The target is a bacterial protein containing a response regulatory domain, and the binder was a 68-residue helical miniprotein. All structures and binding outcomes here came from computer prediction, and none was measured in an experiment.

Target sequence: MRKVLIIDDEPYILLMLKKMLEKAGYEVDLASNGKEGLDLFGKNAADLVITDIIMPDKEGLEIILEMKKQRPDLKIIAISGGGRISPESYLECATHFGASRVFQKPFKQKELVSAVNELIAQ

Starting binder: SRKEAIFELIEFLIENGVPRRDIEQAVALIRNDKYFDDVEKIVKKFKEGSDKEEIIKEAKRLFKEASR

Modelled complex:
């Protein structure tokens, strides 16, 4: 069974994505912050990680760097939402650090699930 | 590319544990070509082995200038 780890500090986003991905046939782990996400990542092999990169601290970009160092072939989807700092620049940086796909909030749920299916099939 | 230096600076700052505010200010420079030359000079200095604390101080001075 393919496993997806989701890291986001918004409970609604976590629950919505969990429901969608389980319906699509994935096992899902949820983390509400980067520390929890890295802990789960170290304990359970995920086939793909979905992470928010604009959170109250610097954990999002650091999470991508750390996970890619440990598993260079890991597929990562980075998501950023509205904040004072340009989300486009954060997503561009996340791509440079190794994110496989990037999305801005708000995103269309079907597009995100399609990206998961596509990346896991690779 | 001219953006490679800013990505290298961001990675350097993350590795050296600078506060999130400094990372945010560096990320804001990705799309601000006015400061590309300044960023490249900073990156050259740390690749040449300059003291890490001085590199961080210089980057912070640049961020203050760019944020105004």
């Amino acid at each position: 069974m393919r496993k997806v780890l989701i890291i986001d500090d918004e409970p609604y986003i976590l629950l919505m994505l969990k429901k969608m991905l389980e319906k699509a046939g994935y096992e899902v782990d949820l983390a509400s912050n980067g520390k929890e996400g890295l802990d789960l990542f170290g304990k359970n092999a995920a086939d793909l990680v979905i992470t928010d990169i604009i959170m109250p601290d610097k954990e999002g970009l650091e999470i991508i760097l750390e996970m890619k160092k440990q598993r260079p072939d890991l597929k990562i989807i980075a998501i950023s939402g509205g904040g004072r700092i340009s989300p486009e620049s954060y997503l561009e940086c996340a791509t440079h650090f190794g994110a496989s796909r990037v999305f801005q909030k708000p995103f269309k749920q079907k597009e995100l699930v399609s990206a998961v299916n596509e990346l896991i099939a690779q | 590319s001219r953006k490679e230096a800013i990505f290298e600076l961001i990675e350097f700052l993350i590795e050296n544990g600078v506060p999130r505010r400094d990372i945010e200010q560096a990320v804001a420079l990705i799309r601000n070509d006015k400061y590309f030359d300044d960023v490249e000079k900073i990156v050259k200095k740390f690749k040449e082995g300059s003291d890490k604390e001085e590199i961080i101080k210089e980057a912070k001075r640049l961020f203050k200038e760019a944020s105004r």

The site spanned the target's helical residues L61 to L65 and E88 to F97, plus nearby loop residues including M55, P56, E59 and I85. The binder faced it with helices 1 and 2. All substitutions below are in the binder, and each mutant was compared with the current lead, initially the starting design.

The first mutant combined F7Y and R31L. F7, on helix 1, lay against target E92, C93 and H96, while loop residue R31 touched target E88 and formed a salt bridge with E92. Predicted binding was reduced. Y7 hydrogen-bonded to E92 and L31 met target S89, but these may not have repaid the lost charge pair.

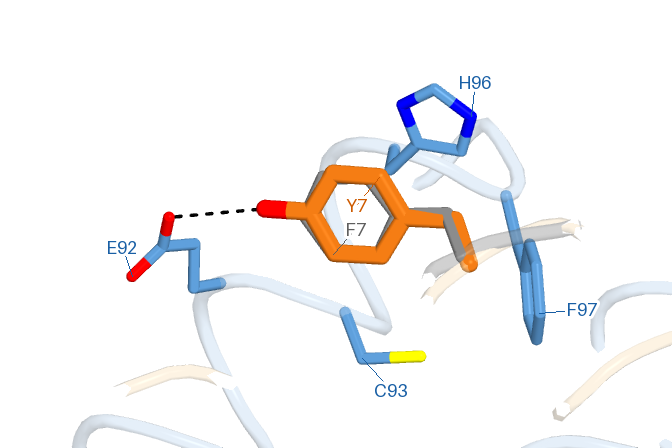
F7Y beside target E92, C93, H96 and F97, with the old side chain gray, the new one orange and target residues blue. Only one of the repeated predictions is pictured each time, with dashes for its possible hydrogen bonds; the discussion ignores those that don't recur across predictions.

Next came K3E and I10S on helix 1, where K3 formed a salt bridge with target E92 and I10 rested on target C93 and F97. Computed binding fell sharply, and the binder could not be placed reliably. Facing an acid with another acid and making a hydrophobic contact polar were both plausible causes.

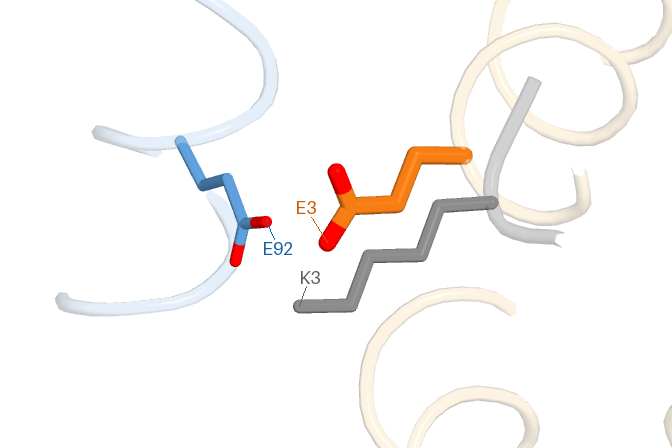
K3E near target E92, with the mutant overlaid on the earlier design's pose.

G17W and E24L changed a loop glycine with no stable target contact and a helix 2 glutamate touching target I85. The predicted effect was strongly negative. W17 only grazed target E62, while L24 reached I85 and Y90. Those contacts do not explain the drop, though the loop may have needed glycine's backbone flexibility.

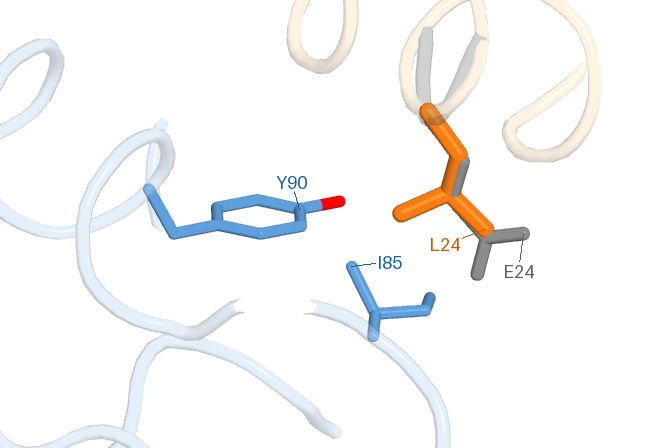
E24L beside target I85 and Y90.

E11R was paired with P19S. E11 lay on target L65 and F97, and loop residue P19 had no lasting target contact. Predicted binding improved, so both were carried into the current lead. R11 kept the same partners, S19 stayed clear, and binder E15 lost its salt bridge to target K69. The contacts offer no clear reason, although arginine can cover nonpolar surface with its long stem and may suit this acidic site.

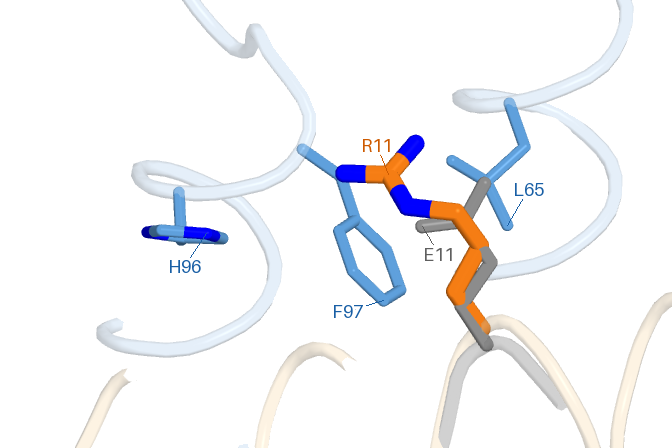
E11R beside target L65, H96 and F97.

K3I and R11Y then replaced the lysine paired with target E92 and the arginine lying over target L65 and F97. A large predicted loss followed, with no dependable binding pose. Removing two positive charges near an acidic surface may have been responsible, as may the less flexible replacements.

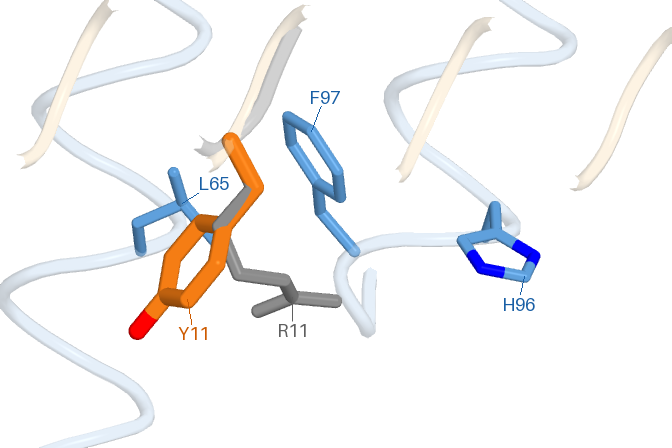
R11Y near target L65, H96 and F97, with the mutant overlaid on the earlier design's pose.

Another mutant carried E4Q and V27A. E4 by now only brushed target H96, whereas V27, on helix 2, sat against target S89 and Y90. The pair was expected to reduce affinity greatly. Q4 remained marginal, and A27 lost Y90 and scarcely reached S89, suggesting that alanine was too short.

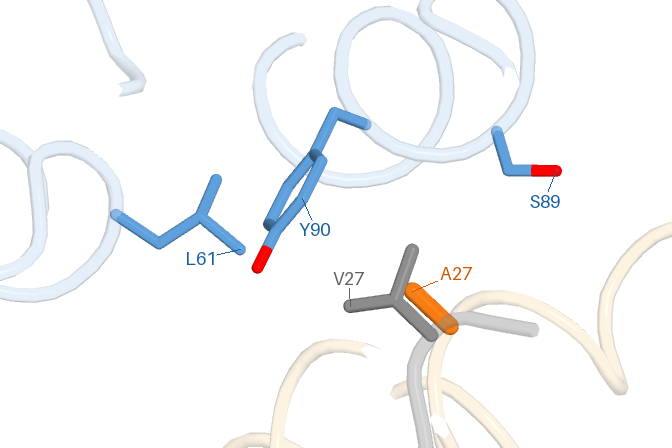
V27A beside target L61, S89 and Y90.

F7I and V27L altered the ring over target E92, C93 and H96 and the valine at target S89 and Y90. Computed binding went far down. I7 shifted to H96 and F97, while L27 added target L61 and C93 and a backbone hydrogen bond with S89. Binder I14 gained target F97, but binder I23 and E24 lost target E59 and Y90, respectively. The new shapes may have displaced the helices.

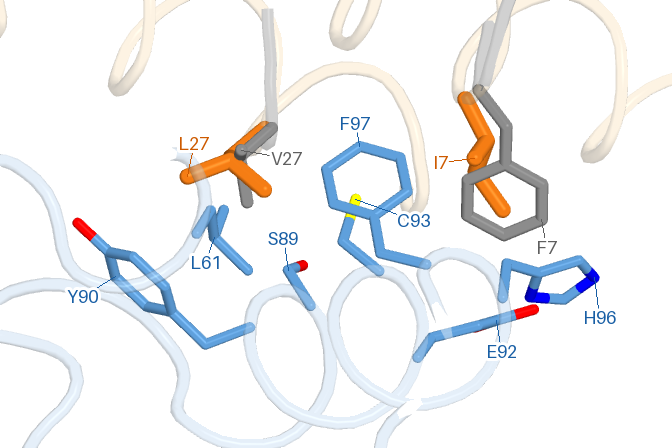
V27L and F7I beside target L61, S89, Y90, E92, C93, H96 and F97.

With F7L and I10E, both substitutions fell on residues touching target C93, with F7 also covering H96 and I10 reaching F97. Predicted binding was greatly reduced, and no trustworthy pose emerged. Burying a carboxylate there would probably be costly, and leucine lacked the flat ring.

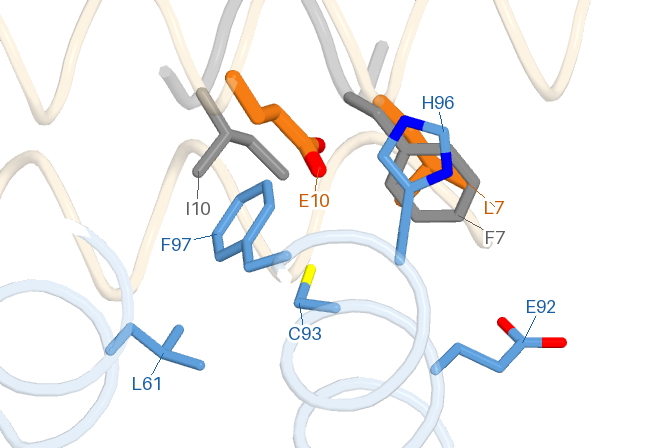
F7L and I10E beside target L61, E92, C93, H96 and F97.

E4M and F7M put methionines in place of the glutamate skimming target H96 and the phenylalanine on target E92, C93 and H96. The predicted effect was negative. M4 settled against H96 and M7 kept all the ring's partners, though binder E24 lost target Y90. A flexible chain may have fitted less snugly than a rigid ring.

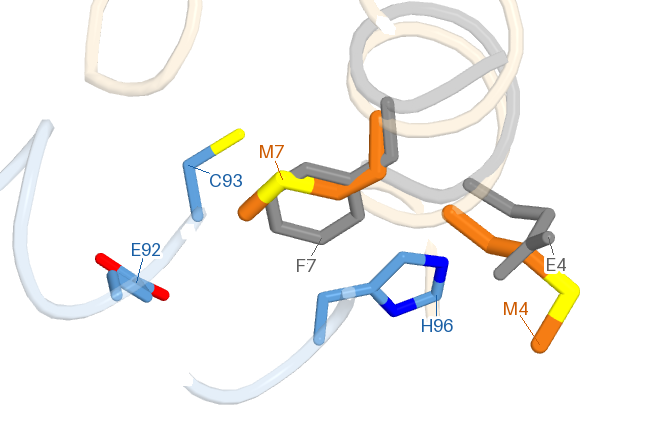
F7M and E4M beside target E92, C93 and H96.

I14V came with E24W. I14, on helix 1, contacted target L61, E62 and L65, and E24 touched target Y90. Predicted binding was essentially unchanged, and the current lead stayed. V14 lost L61, W24 covered target I85 and Y90, and binder E4 hydrogen-bonded to target H96. Either both substitutions were tolerated or their effects offset each other.

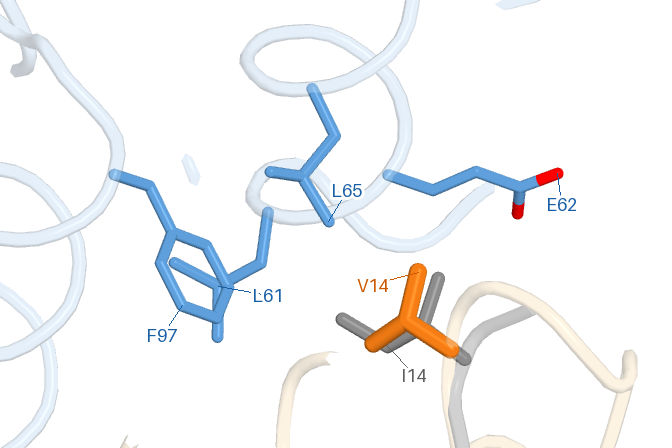
I14V beside target L61, E62, L65 and F97.

F7M was then tried with E24N, changing the ring at target E92, C93 and H96 and the glutamate at target Y90. Computed binding dropped steeply. M7 again kept its neighbors, and N24 hydrogen-bonded to Y90. The loss exceeded that of the earlier F7M mutant, so the accompanying substitution seemed to matter, perhaps because asparagine favors helices less than glutamate does.

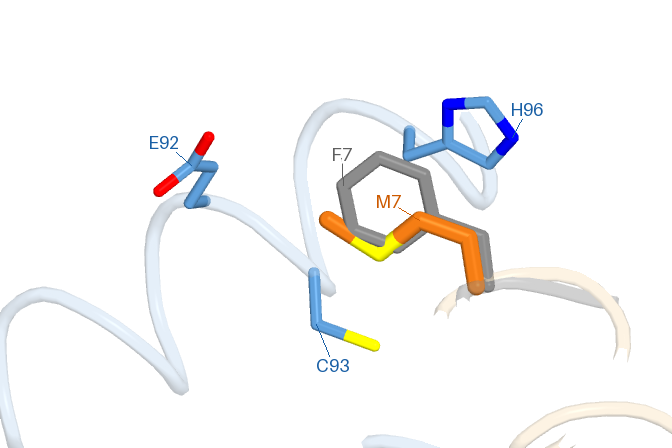
F7M beside target E92, C93 and H96.

In the F7W and R31H mutant, the original residues shared target E92, with F7 also touching C93 and H96 and R31 supplying a salt bridge. The result was a predicted loss. W7 no longer reached C93, H31 offered only a hydrogen bond, and binder K3 stopped packing against E92. A bulkier ring and a mostly neutral histidine could each have contributed.

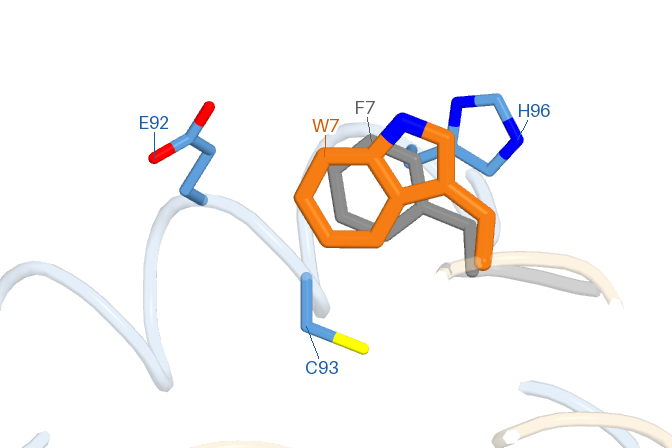
F7W beside target E92, C93 and H96.

Q25M, on helix 2, and I55V, on helix 4, changed residues without consistent target contacts. Computed binding went up, and this mutant became the current lead, keeping both. Neither new side chain engaged the target, so the contacts leave the gain unexplained; an effect on the binder's own fold is possible.

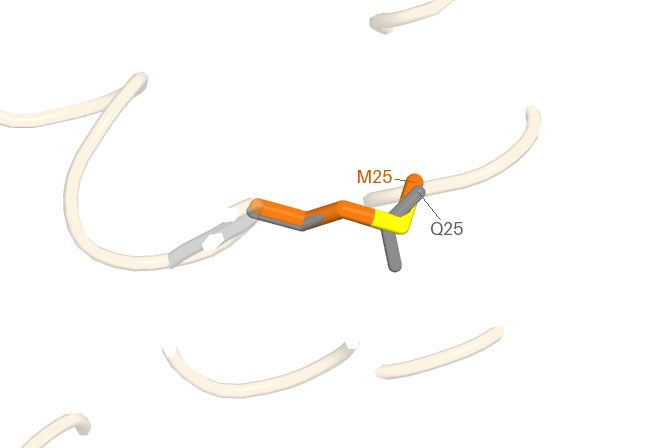
Q25M, with no target residue close enough to be drawn.

E4H and I10M replaced the glutamate at the fringe of target H96 and the isoleucine on target C93 and F97. They were expected to reduce affinity substantially. H4 remained peripheral, while M10 kept C93 but lost F97, which binder I14 picked up. Isoleucine's branched shape probably filled that space better.

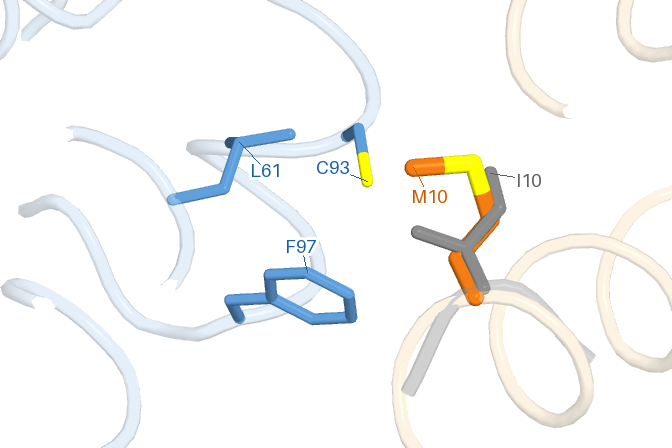
I10M beside target L61, C93 and F97.

F7A together with I10M changed the pair covering target E92, C93, H96 and F97. The predicted loss was severe, and the binder's position became uncertain. Removing the ring while reshaping its neighbor probably left too little hydrophobic contact.

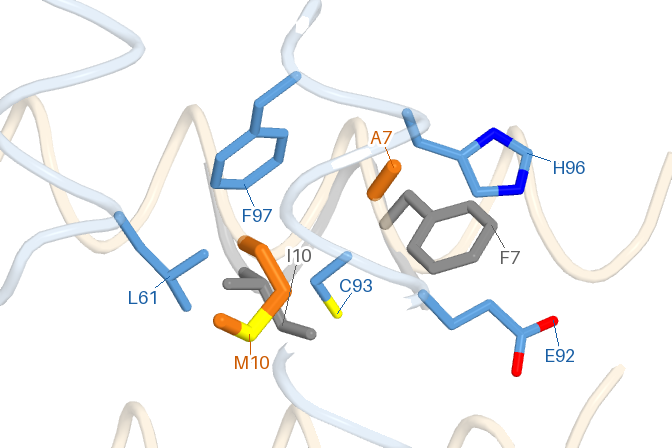
F7A and I10M beside target L61, E92, C93, H96 and F97.

I14N and E24M altered the isoleucine on target L61, E62 and L65 and a glutamate now only grazing target I85 and Y90. Predicted binding was much reduced. N14 retained only E62, and M24 lay on Y90 with a backbone hydrogen bond. Binder R20 lost its hydrogen bond to target P56 and its salt bridge to target E59. Polar asparagine was probably a poor match for the leucines.

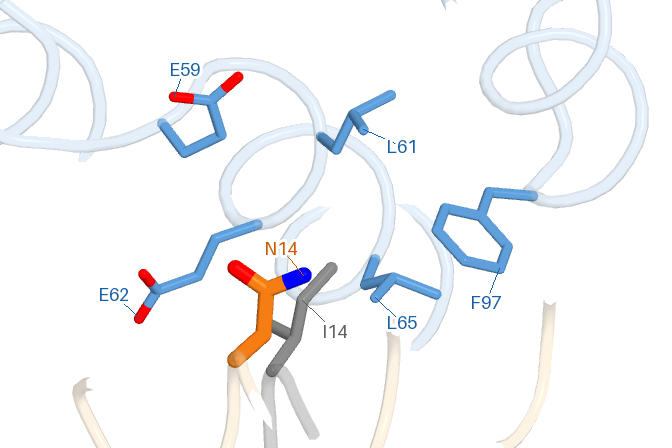
I14N beside target E59, L61, E62, L65 and F97.

The best design overall carried E11R, P19S, Q25M and I55V. It had a confidently modelled interface and better predicted binding than the start.

Final binder: SRKEAIFELIRFLIENGVSRRDIEMAVALIRNDKYFDDVEKIVKKFKEGSDKEEVIKEAKRLFKEASR

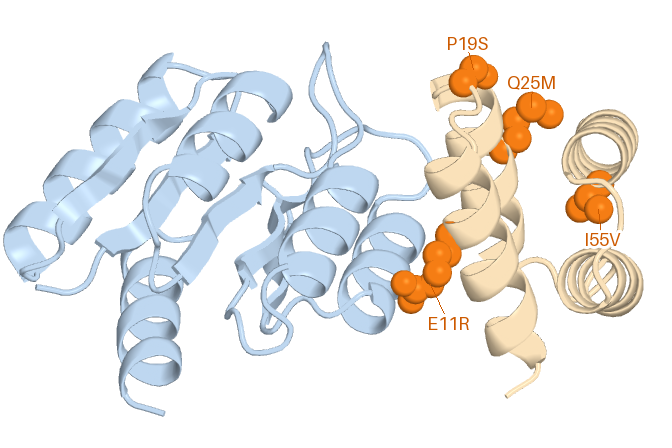
The final complex, with the target pale blue, the binder pale orange and side chains that differ from the start as orange spheres.

Because substitutions came in pairs, individual preferences remain inferences. The predictions favored a hydrophobic center, with binder F7 over target C93 and H96, I10 on target C93 and F97, a branched nonpolar residue at 14 against target L65, and V27 at target S89 and Y90. Binder I23 and I30 added packing on target E59 and S89, respectively.

Around that center, they favored long, positive side chains: binder K3 and R31 at target E92, and R11 across target L65 and F97. Binder R20, never varied, paired with target E59 and hydrogen-bonded to the backbone of target M55 and P56. The predictions argued against replacing binder F7 or I10, resizing V27, making position 14 polar or removing the charges facing target E92, and extra contacts alone did not ensure a computed gain.